The target is a UPF0033 domain-containing protein from Gammaproteobacteria.

Target sequence: MSETADPTADAVTVDARDQRCPMPLLLAKRALMGLDPGAVLVVLATDPGSSRDFAAFAAIAGHQVETNYWSEGVLRHLITKGPLNV

Starting nanobody binder, numbered sequentially along its chain: QVQLQESGGGLVQAGGSLRLSCAASGRTFDINRMGWYRQAPGKEREFVATISWNGNTRYADSVKGRFTISRDNAKNTVYLQMNSLKPEDTAVYYCAADLMRRLSGYIYLGNIHRYWGQGTQVTVSS

Computed backbone of the complex, before any changes:
Amino acid sequence: MSETADPTADAVTVDARDQRCPMPLLLAKRALMGLDPGAVLVVLATDPGSSRDFAAFAAIAGHQVETNYWSEGVLRHLITKGPLNV
Amino acid sequence: QVQLQESGGGLVQAGGSLRLSCAASGRTFDINRMGWYRQAPGKEREFVATISWNGNTRYADSVKGRFTISRDNAKNTVYLQMNSLKPEDTAVYYCAADLMRRLSGYIYLGNIHRYWGQGTQVTVSS
Repeated sequence: MSETADPTADAVTVDARDQRCPMPLLLAKRALMGLDPGAVLVVLATDPGSSRDFAAFAAIAGHQVETNYWSEGVLRHLITKGPLNV
Repeated sequence: QVQLQESGGGLVQAGGSLRLSCAASGRTFDINRMGWYRQAPGKEREFVATISWNGNTRYADSVKGRFTISRDNAKNTVYLQMNSLKPEDTAVYYCAADLMRRLSGYIYLGNIHRYWGQGTQVTVSS
């Protein structure tokens, strides 16, 4: 398994565990404002509604999102910030 | 880089109470969240309760209303107050700490690293 494709090693992480929707999305939007296109943001959330929120947001904003189950009811959202109309 | 020491386990009758403690030492500045997990014989380890750096708490449904997690930041110690204990609460209880390099507020750099204590036995007799 290749370790060269770990996008989270130096990624910014938002810890939104125990935050109810829409707070995980709001915190993520704030963090994304400070990132360059192509950068990865990790969001940890426990509200299952966060998957729907991030999928909808990514589709509208032009980001990529991958959501995986981490552990103990925690969802881990990997958001790659989209380009600025390249 | 963090050591966790649990205490307070033991034998108690159903309906009784017990208070667990977990003291953290080492690189405690990086602790983002501490919590309690438990594992009964023949079962998978399950989440019990957590408390975040800003005091937010979360509980498993099976313990809501009976268990309370709290902390003393000055001592880097978390507590689990267990009331109305039932035989099904019998398990080894593990303290865990999530370490993350904080940048600001809810923002961190890199991955979470979880550290575990050795566990403390809680036995609830009928």

Every structure and every effect on binding described here is computed rather than measured.

## Round 1: Asn111 and Arg114

If the binder is given Asn111 to Ser and Arg114 to Tyr, both in CDR3, it is predicted to bind worse. Asn111 hydrogen-bonds to target Thr8, and Arg114 forms a salt bridge with target Glu72. The variant cannot be placed reliably, so losing that charge pair is only a possible cause.

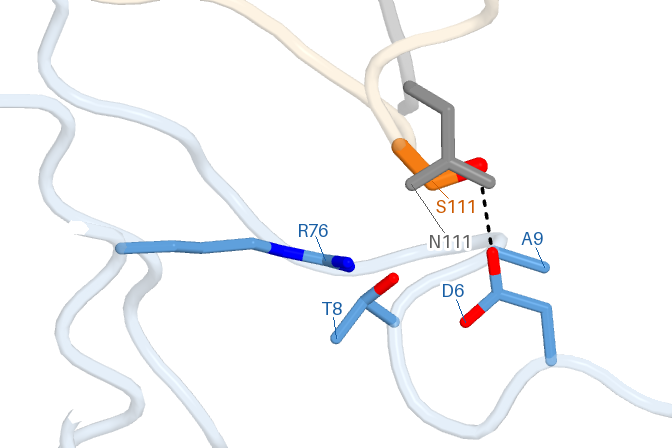
Asn111 to Ser near target Asp6, Thr8 and Ala9, with the old side chain gray, the new one orange and target residues blue. The close-ups each come from a single predicted structure, whose polar contacts are dashed; only those that persist from model to model count as bonds in the text.

## Round 2: Ile107

For the binder carrying Ile107 to Ser, predicted association is disfavored relative to the starting design. This CDR3 isoleucine only grazes target Val12, Thr13, Val14 and Ala31. The new arrangement is uncertain, but a small polar serine may suit these largely nonpolar surroundings poorly.

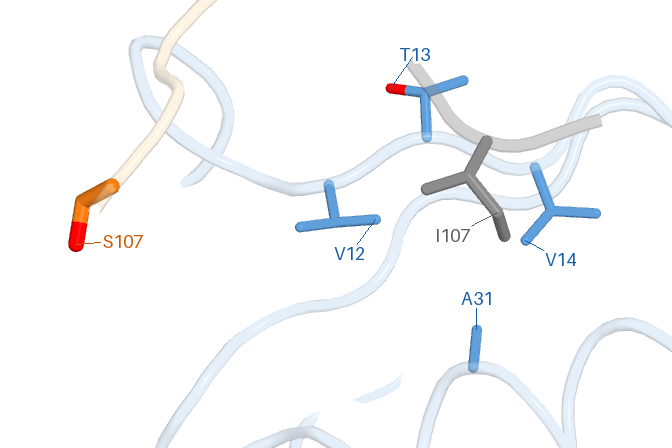
Ile107 to Ser, laid onto the earlier pose, with target Val12, Thr13, Val14 and Ala31.

## Round 3: Tyr106 and Ile112

Assuming the binder acquires Tyr106 to Leu and Ile112 to Trp in CDR3, the complex is expected to be less stable. Tyr106 pairs its backbone with that of target Asp15 and rests on target Leu27, while Ile112 lies against target Leu44 and Trp70. No dependable binding geometry emerges. Both replacements are hydrophobic, which suggests that shape matters at one or both sites.

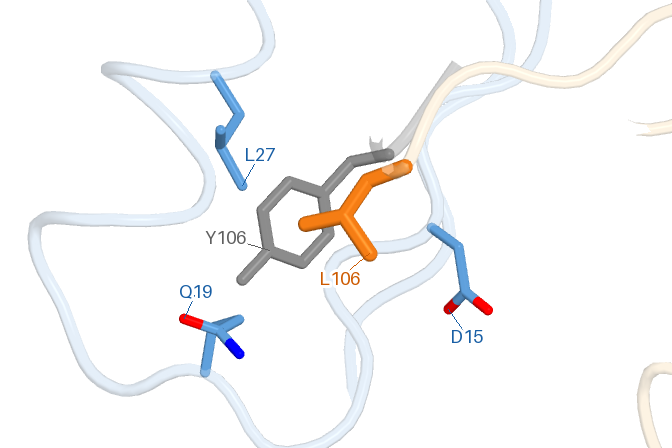
Tyr106 to Leu with target Asp15, Gln19 and Leu27.

## Round 4: Asn111

The model gives unaltered binding for Asn111 to Gly. The hydrogen bond to target Thr8 disappears, and glycine merely brushes target Thr8, Ala9 and Thr13. That bond therefore seems dispensable, hinting that binder Arg114 is the costlier loss in round 1. The starting design is kept.

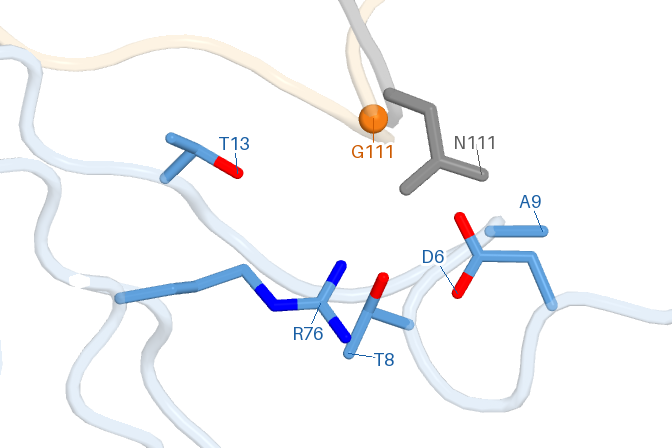
Asn111 to Gly with target Thr8, Ala9 and Thr13.

## Round 5: Asp98 and Gly105

Given Asp98 to Glu and Gly105 to Pro in CDR3, the binder is predicted to bind better. Glu98 retains the salt bridge to target Arg17, although binder Asn32 loses its hydrogen bond to that arginine. Position 105 makes no lasting contact before or after. The longer acid may reach Arg17 more comfortably, or proline may stiffen the loop, but the effects cannot be separated. Both mutations are carried forward.

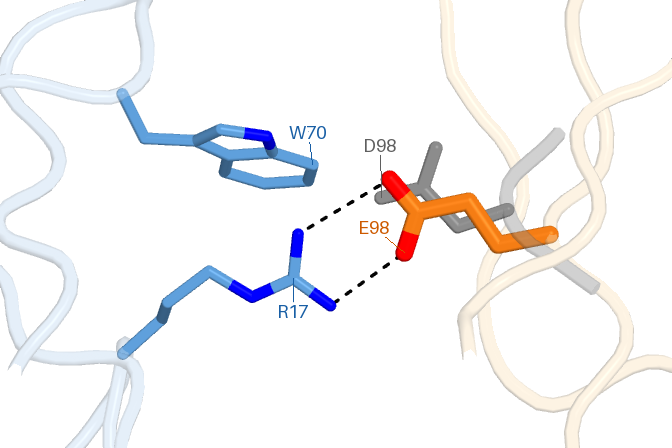
Asp98 to Glu with target Arg17 and Trp70.

## Round 6: Asn111

With Asn111 to Tyr, modelled association is strongly disfavored relative to the best design so far. Asn111 here hydrogen-bonds to target Asp6 and Thr8. Tyrosine instead bonds to target Glu3, lies against Asp6 and Ala9, and pairs with the Ala9 backbone. These contacts do not explain the drop, although binder Glu98 now sits near target Asp15 and the two acids may repel.

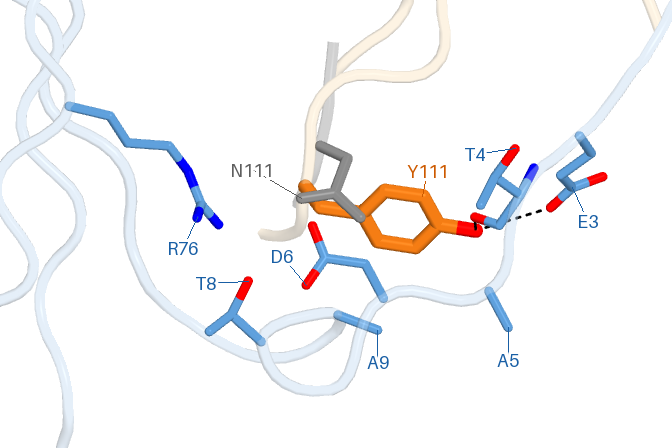
Asn111 to Tyr with target Glu3, Asp6, Thr8 and Ala9.

## Round 7: Tyr106 and Ile112

Assuming the binder takes on Tyr106 to His and Ile112 to Asp, the computed complex is far less stable. Beforehand, Tyr106 touches target Gln19 and Leu27, and Ile112 leans on target Trp70. The variant's placement is unresolved. More polar residues, especially a charged aspartate, probably match the leucine and tryptophan surfaces badly.

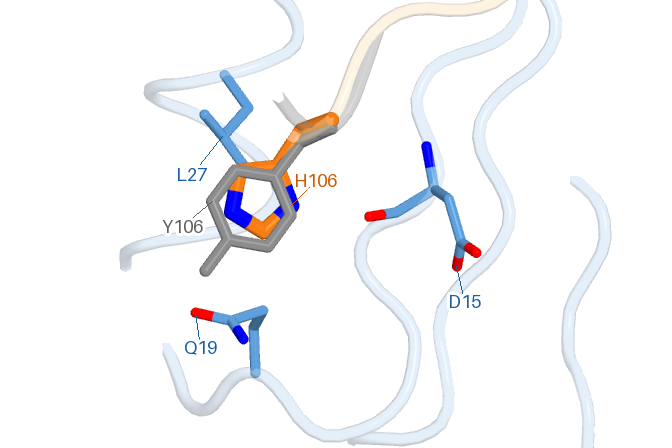
Tyr106 to His with target Asp15, Gln19 and Leu27.

## Round 8: Arg33

The prediction for Arg33 to Tyr, in CDR1, is impaired binding. Arg33 forms salt bridges with target Asp15 and Asp18, despite lying against the similarly charged target Arg17. Tyrosine keeps only the contact with Arg17, suggesting that attraction to the acids outweighs any repulsion between the arginines.

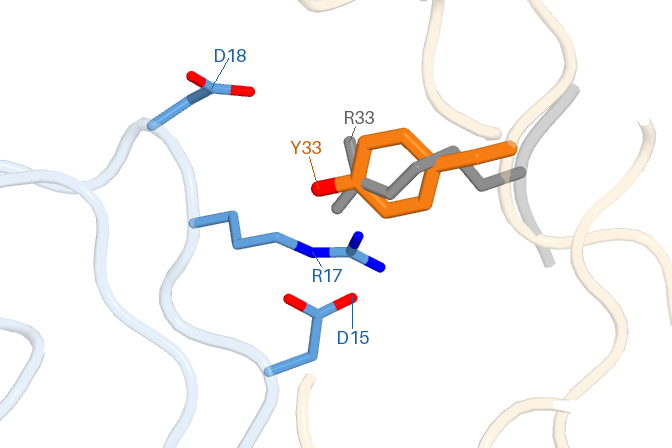
Arg33 to Tyr with target Asp15, Arg17 and Asp18.

## Round 9: Asn54

If the binder receives Asn54 to Asp in CDR2, it is expected to bind better. Neither residue holds a contact with the target, while elsewhere binder Leu103 comes to rest on target Val12. The benefit may be indirect, since local contacts offer no explanation. Asp54 joins the best design so far.

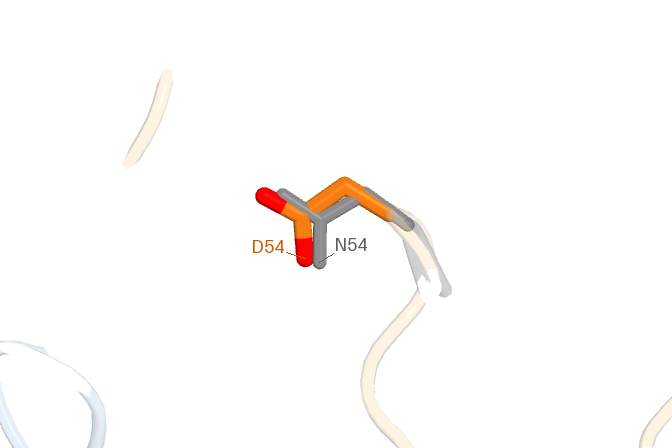
Asn54 to Asp, with no target residue close enough to draw.

## Round 10: Asn32 and Ser52

For the binder carrying Asn32 to Thr in CDR1 and Ser52 to Asn in CDR2, predicted association is favored over the best design so far. Position 32 gives up its hydrogen bond to target Asp15, and position 52 trades a glancing contact with target Asp18 for one with Asp15. Neither change accounts for the gain. Both mutations are kept.

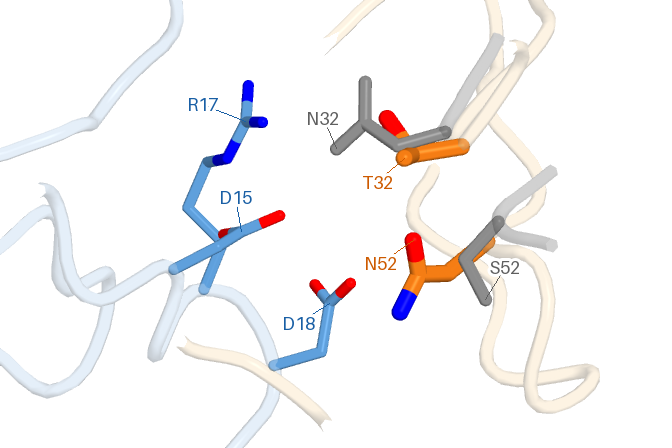
Asn32 to Thr and Ser52 to Asn with target Asp15, Arg17 and Asp18.

## Round 11: Arg33

Assuming this updated binder acquires Arg33 to Tyr, the complex is predicted to be much less stable. Tyrosine hydrogen-bonds to target Asp15 and lies against it and Arg17, but the salt bridges to Asp15 and Asp18 are gone. Among other shifts, binder Tyr37, Leu103 and Ile107 lose contacts. As in round 8, a neutral ring seems a poor substitute for the charge.

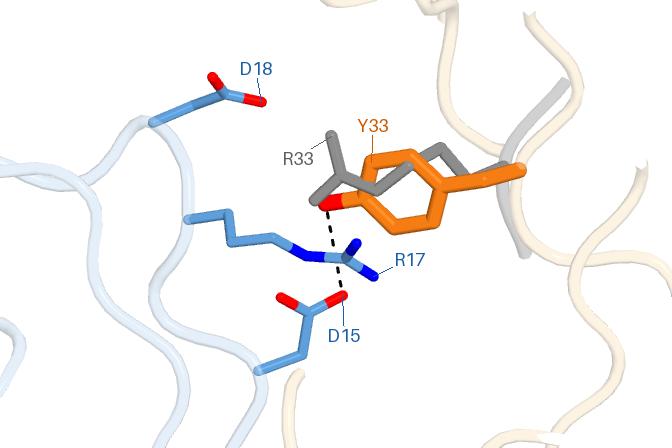
Arg33 to Tyr beside target Asp15, Arg17 and Asp18.

## Round 12: Arg58

Modelling Arg58 to Ile, in CDR2, gives impaired binding. Arg58 forms salt bridges with target Asp18 and Glu72, hydrogen-bonds to the Glu72 backbone and touches target Thr46. Isoleucine only rests on target Arg17. Binder Asn52 gains a hydrogen bond to Asp18, but binder Asp54 now also lies near that acid, so the patch probably lacks a balancing positive charge.

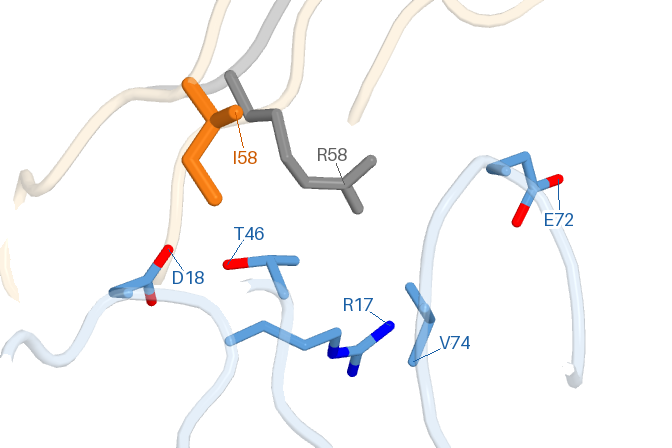
Arg58 to Ile with target Arg17, Asp18, Thr46 and Glu72.

## Round 13: Asn52 and Tyr108

If the binder is given Asn52 to Arg and Tyr108 to His, it is predicted to bind far worse. In CDR3, His108 preserves the backbone hydrogen bond to target Thr13 but loses tyrosine's packing against target Asp15. Arg52, like the asparagine, only skims the target, and binder Tyr37 loses its hydrogen bond to target Glu72. The smaller ring, the long arginine or both could be responsible.

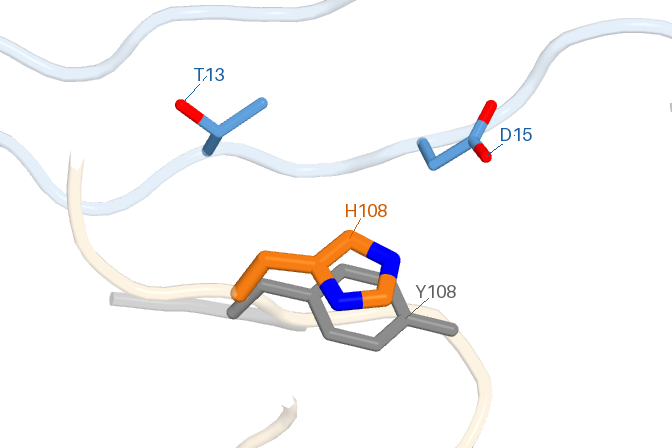
Tyr108 to His with target Thr13 and Asp15.

## Round 14: Asn56 and Arg58

With Asn56 to Arg and Arg58 to Thr in CDR2, computed association is strongly disfavored. Asn56 sits against target Asp18, whereas Arg56 hardly reaches target Gln19. Thr58 touches Asp18 but cannot replace the arginine's salt bridges, and binder Arg33 loses its own bridge to Asp18. A positive charge moved along the loop apparently cannot do the same job.

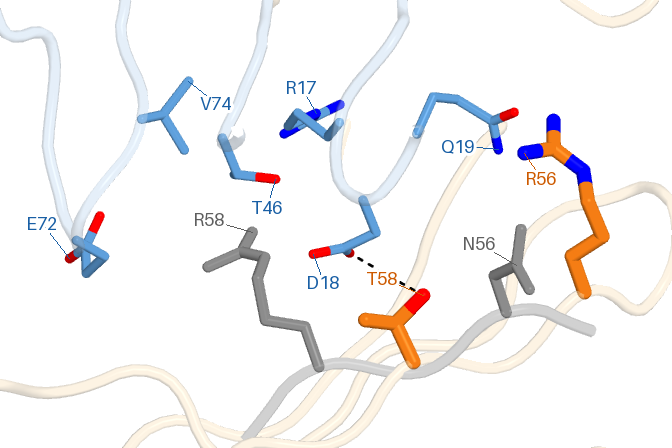
Asn56 to Arg and Arg58 to Thr with target Asp18, Gln19 and Glu72.

## Round 15: Thr32

Should the binder acquire Thr32 to Tyr, the complex is expected to be far less stable. Thr32 has no persistent target contact and the variant has no trustworthy placement, so contacts cannot explain this. A bulky ring may disturb CDR1 where the smaller asparagine and threonine fit.

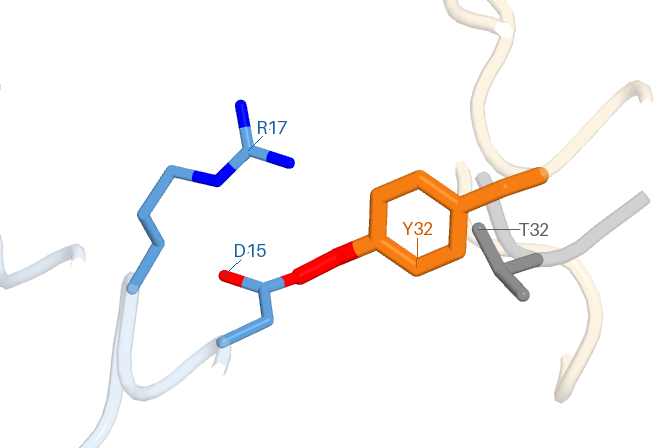
Thr32 to Tyr with target Asp15 and Arg17.

## Round 16: Gly110

The model gives greatly impaired binding for Gly110 to Ala in CDR3. The glycine backbone hydrogen-bonds to target Thr13 and to the backbone of target Ala11. How the variant sits is unclear, but the added methyl group may crowd this close approach or disfavor the backbone shape it needs.

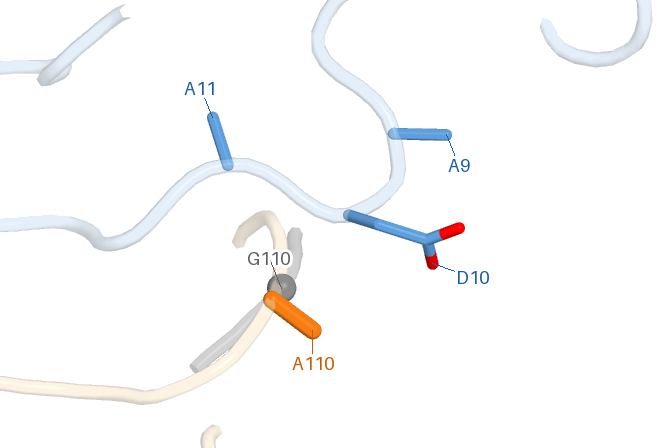
Gly110 to Ala with target Ala9, Asp10 and Ala11.

## Round 17: Tyr108 and Ile112

Given Tyr108 to Pro and Ile112 to Leu, the binder is predicted to bind far worse. Its pose shifts: position 108 pairs with the backbone of target Asp15 instead of Thr13 and meets target Leu27, displacing binder Tyr106 from both. Position 112 moves from target Trp70 to Thr13. Proline lacks a backbone NH, which may upset the strand pairing, though leucine's part is not isolated.

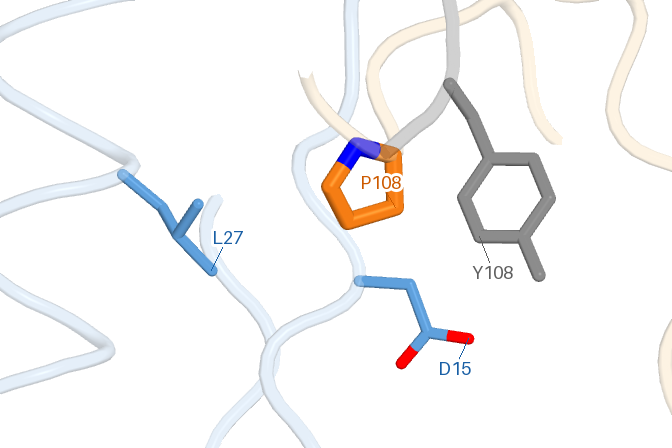
Tyr108 to Pro with target Asp15 and Leu27, the old binder laid onto the new pose.

## What the target wants

The best design overall comes from round 10 and is predicted to bind far better than the start. It carries Asn32 to Thr, Ser52 to Asn, Asn54 to Asp, Asp98 to Glu and Gly105 to Pro, and its interface is modelled with confidence.

Final sequence: QVQLQESGGGLVQAGGSLRLSCAASGRTFDITRMGWYRQAPGKEREFVATINWDGNTRYADSVKGRFTISRDNAKNTVYLQMNSLKPEDTAVYYCAAELMRRLSPYIYLGNIHRYWGQGTQVTVSS

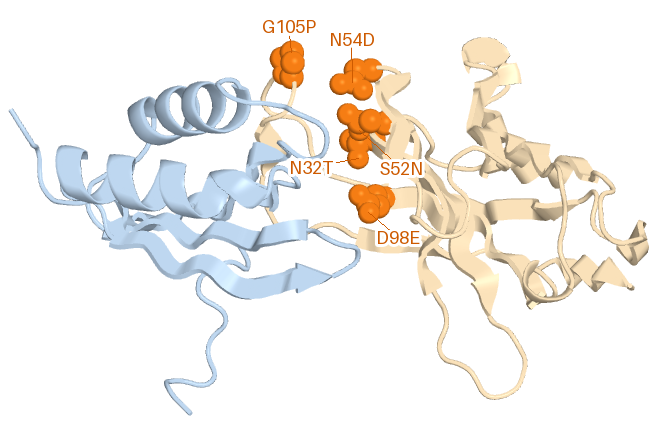
The final complex, with the target pale blue, the binder pale orange and side chains that differ from the start as orange spheres.

The predictions favor complementary charges: binder Arg33 facing target Asp15 and Asp18, Arg58 facing target Asp18 and Glu72, Glu98 facing target Arg17, and probably Arg114 facing target Glu72, which framework Tyr37 and Phe47 also contact.

They also favor a CDR3 whose backbone pairs with target Asp15, Thr13 and Ala11 through Tyr106, Tyr108 and Gly110, supported by hydrophobic isoleucines at 107 and 112. The evidence for positions 98, 106, 108, 112 and 114 comes only from paired mutations.

Gains accompany modest changes, mostly at binder positions with little direct contact. The predictions argue against removing the interface arginines, making the CDR3 packing residues more polar, enlarging Gly110, or placing a bulky tyrosine at 32 or 111.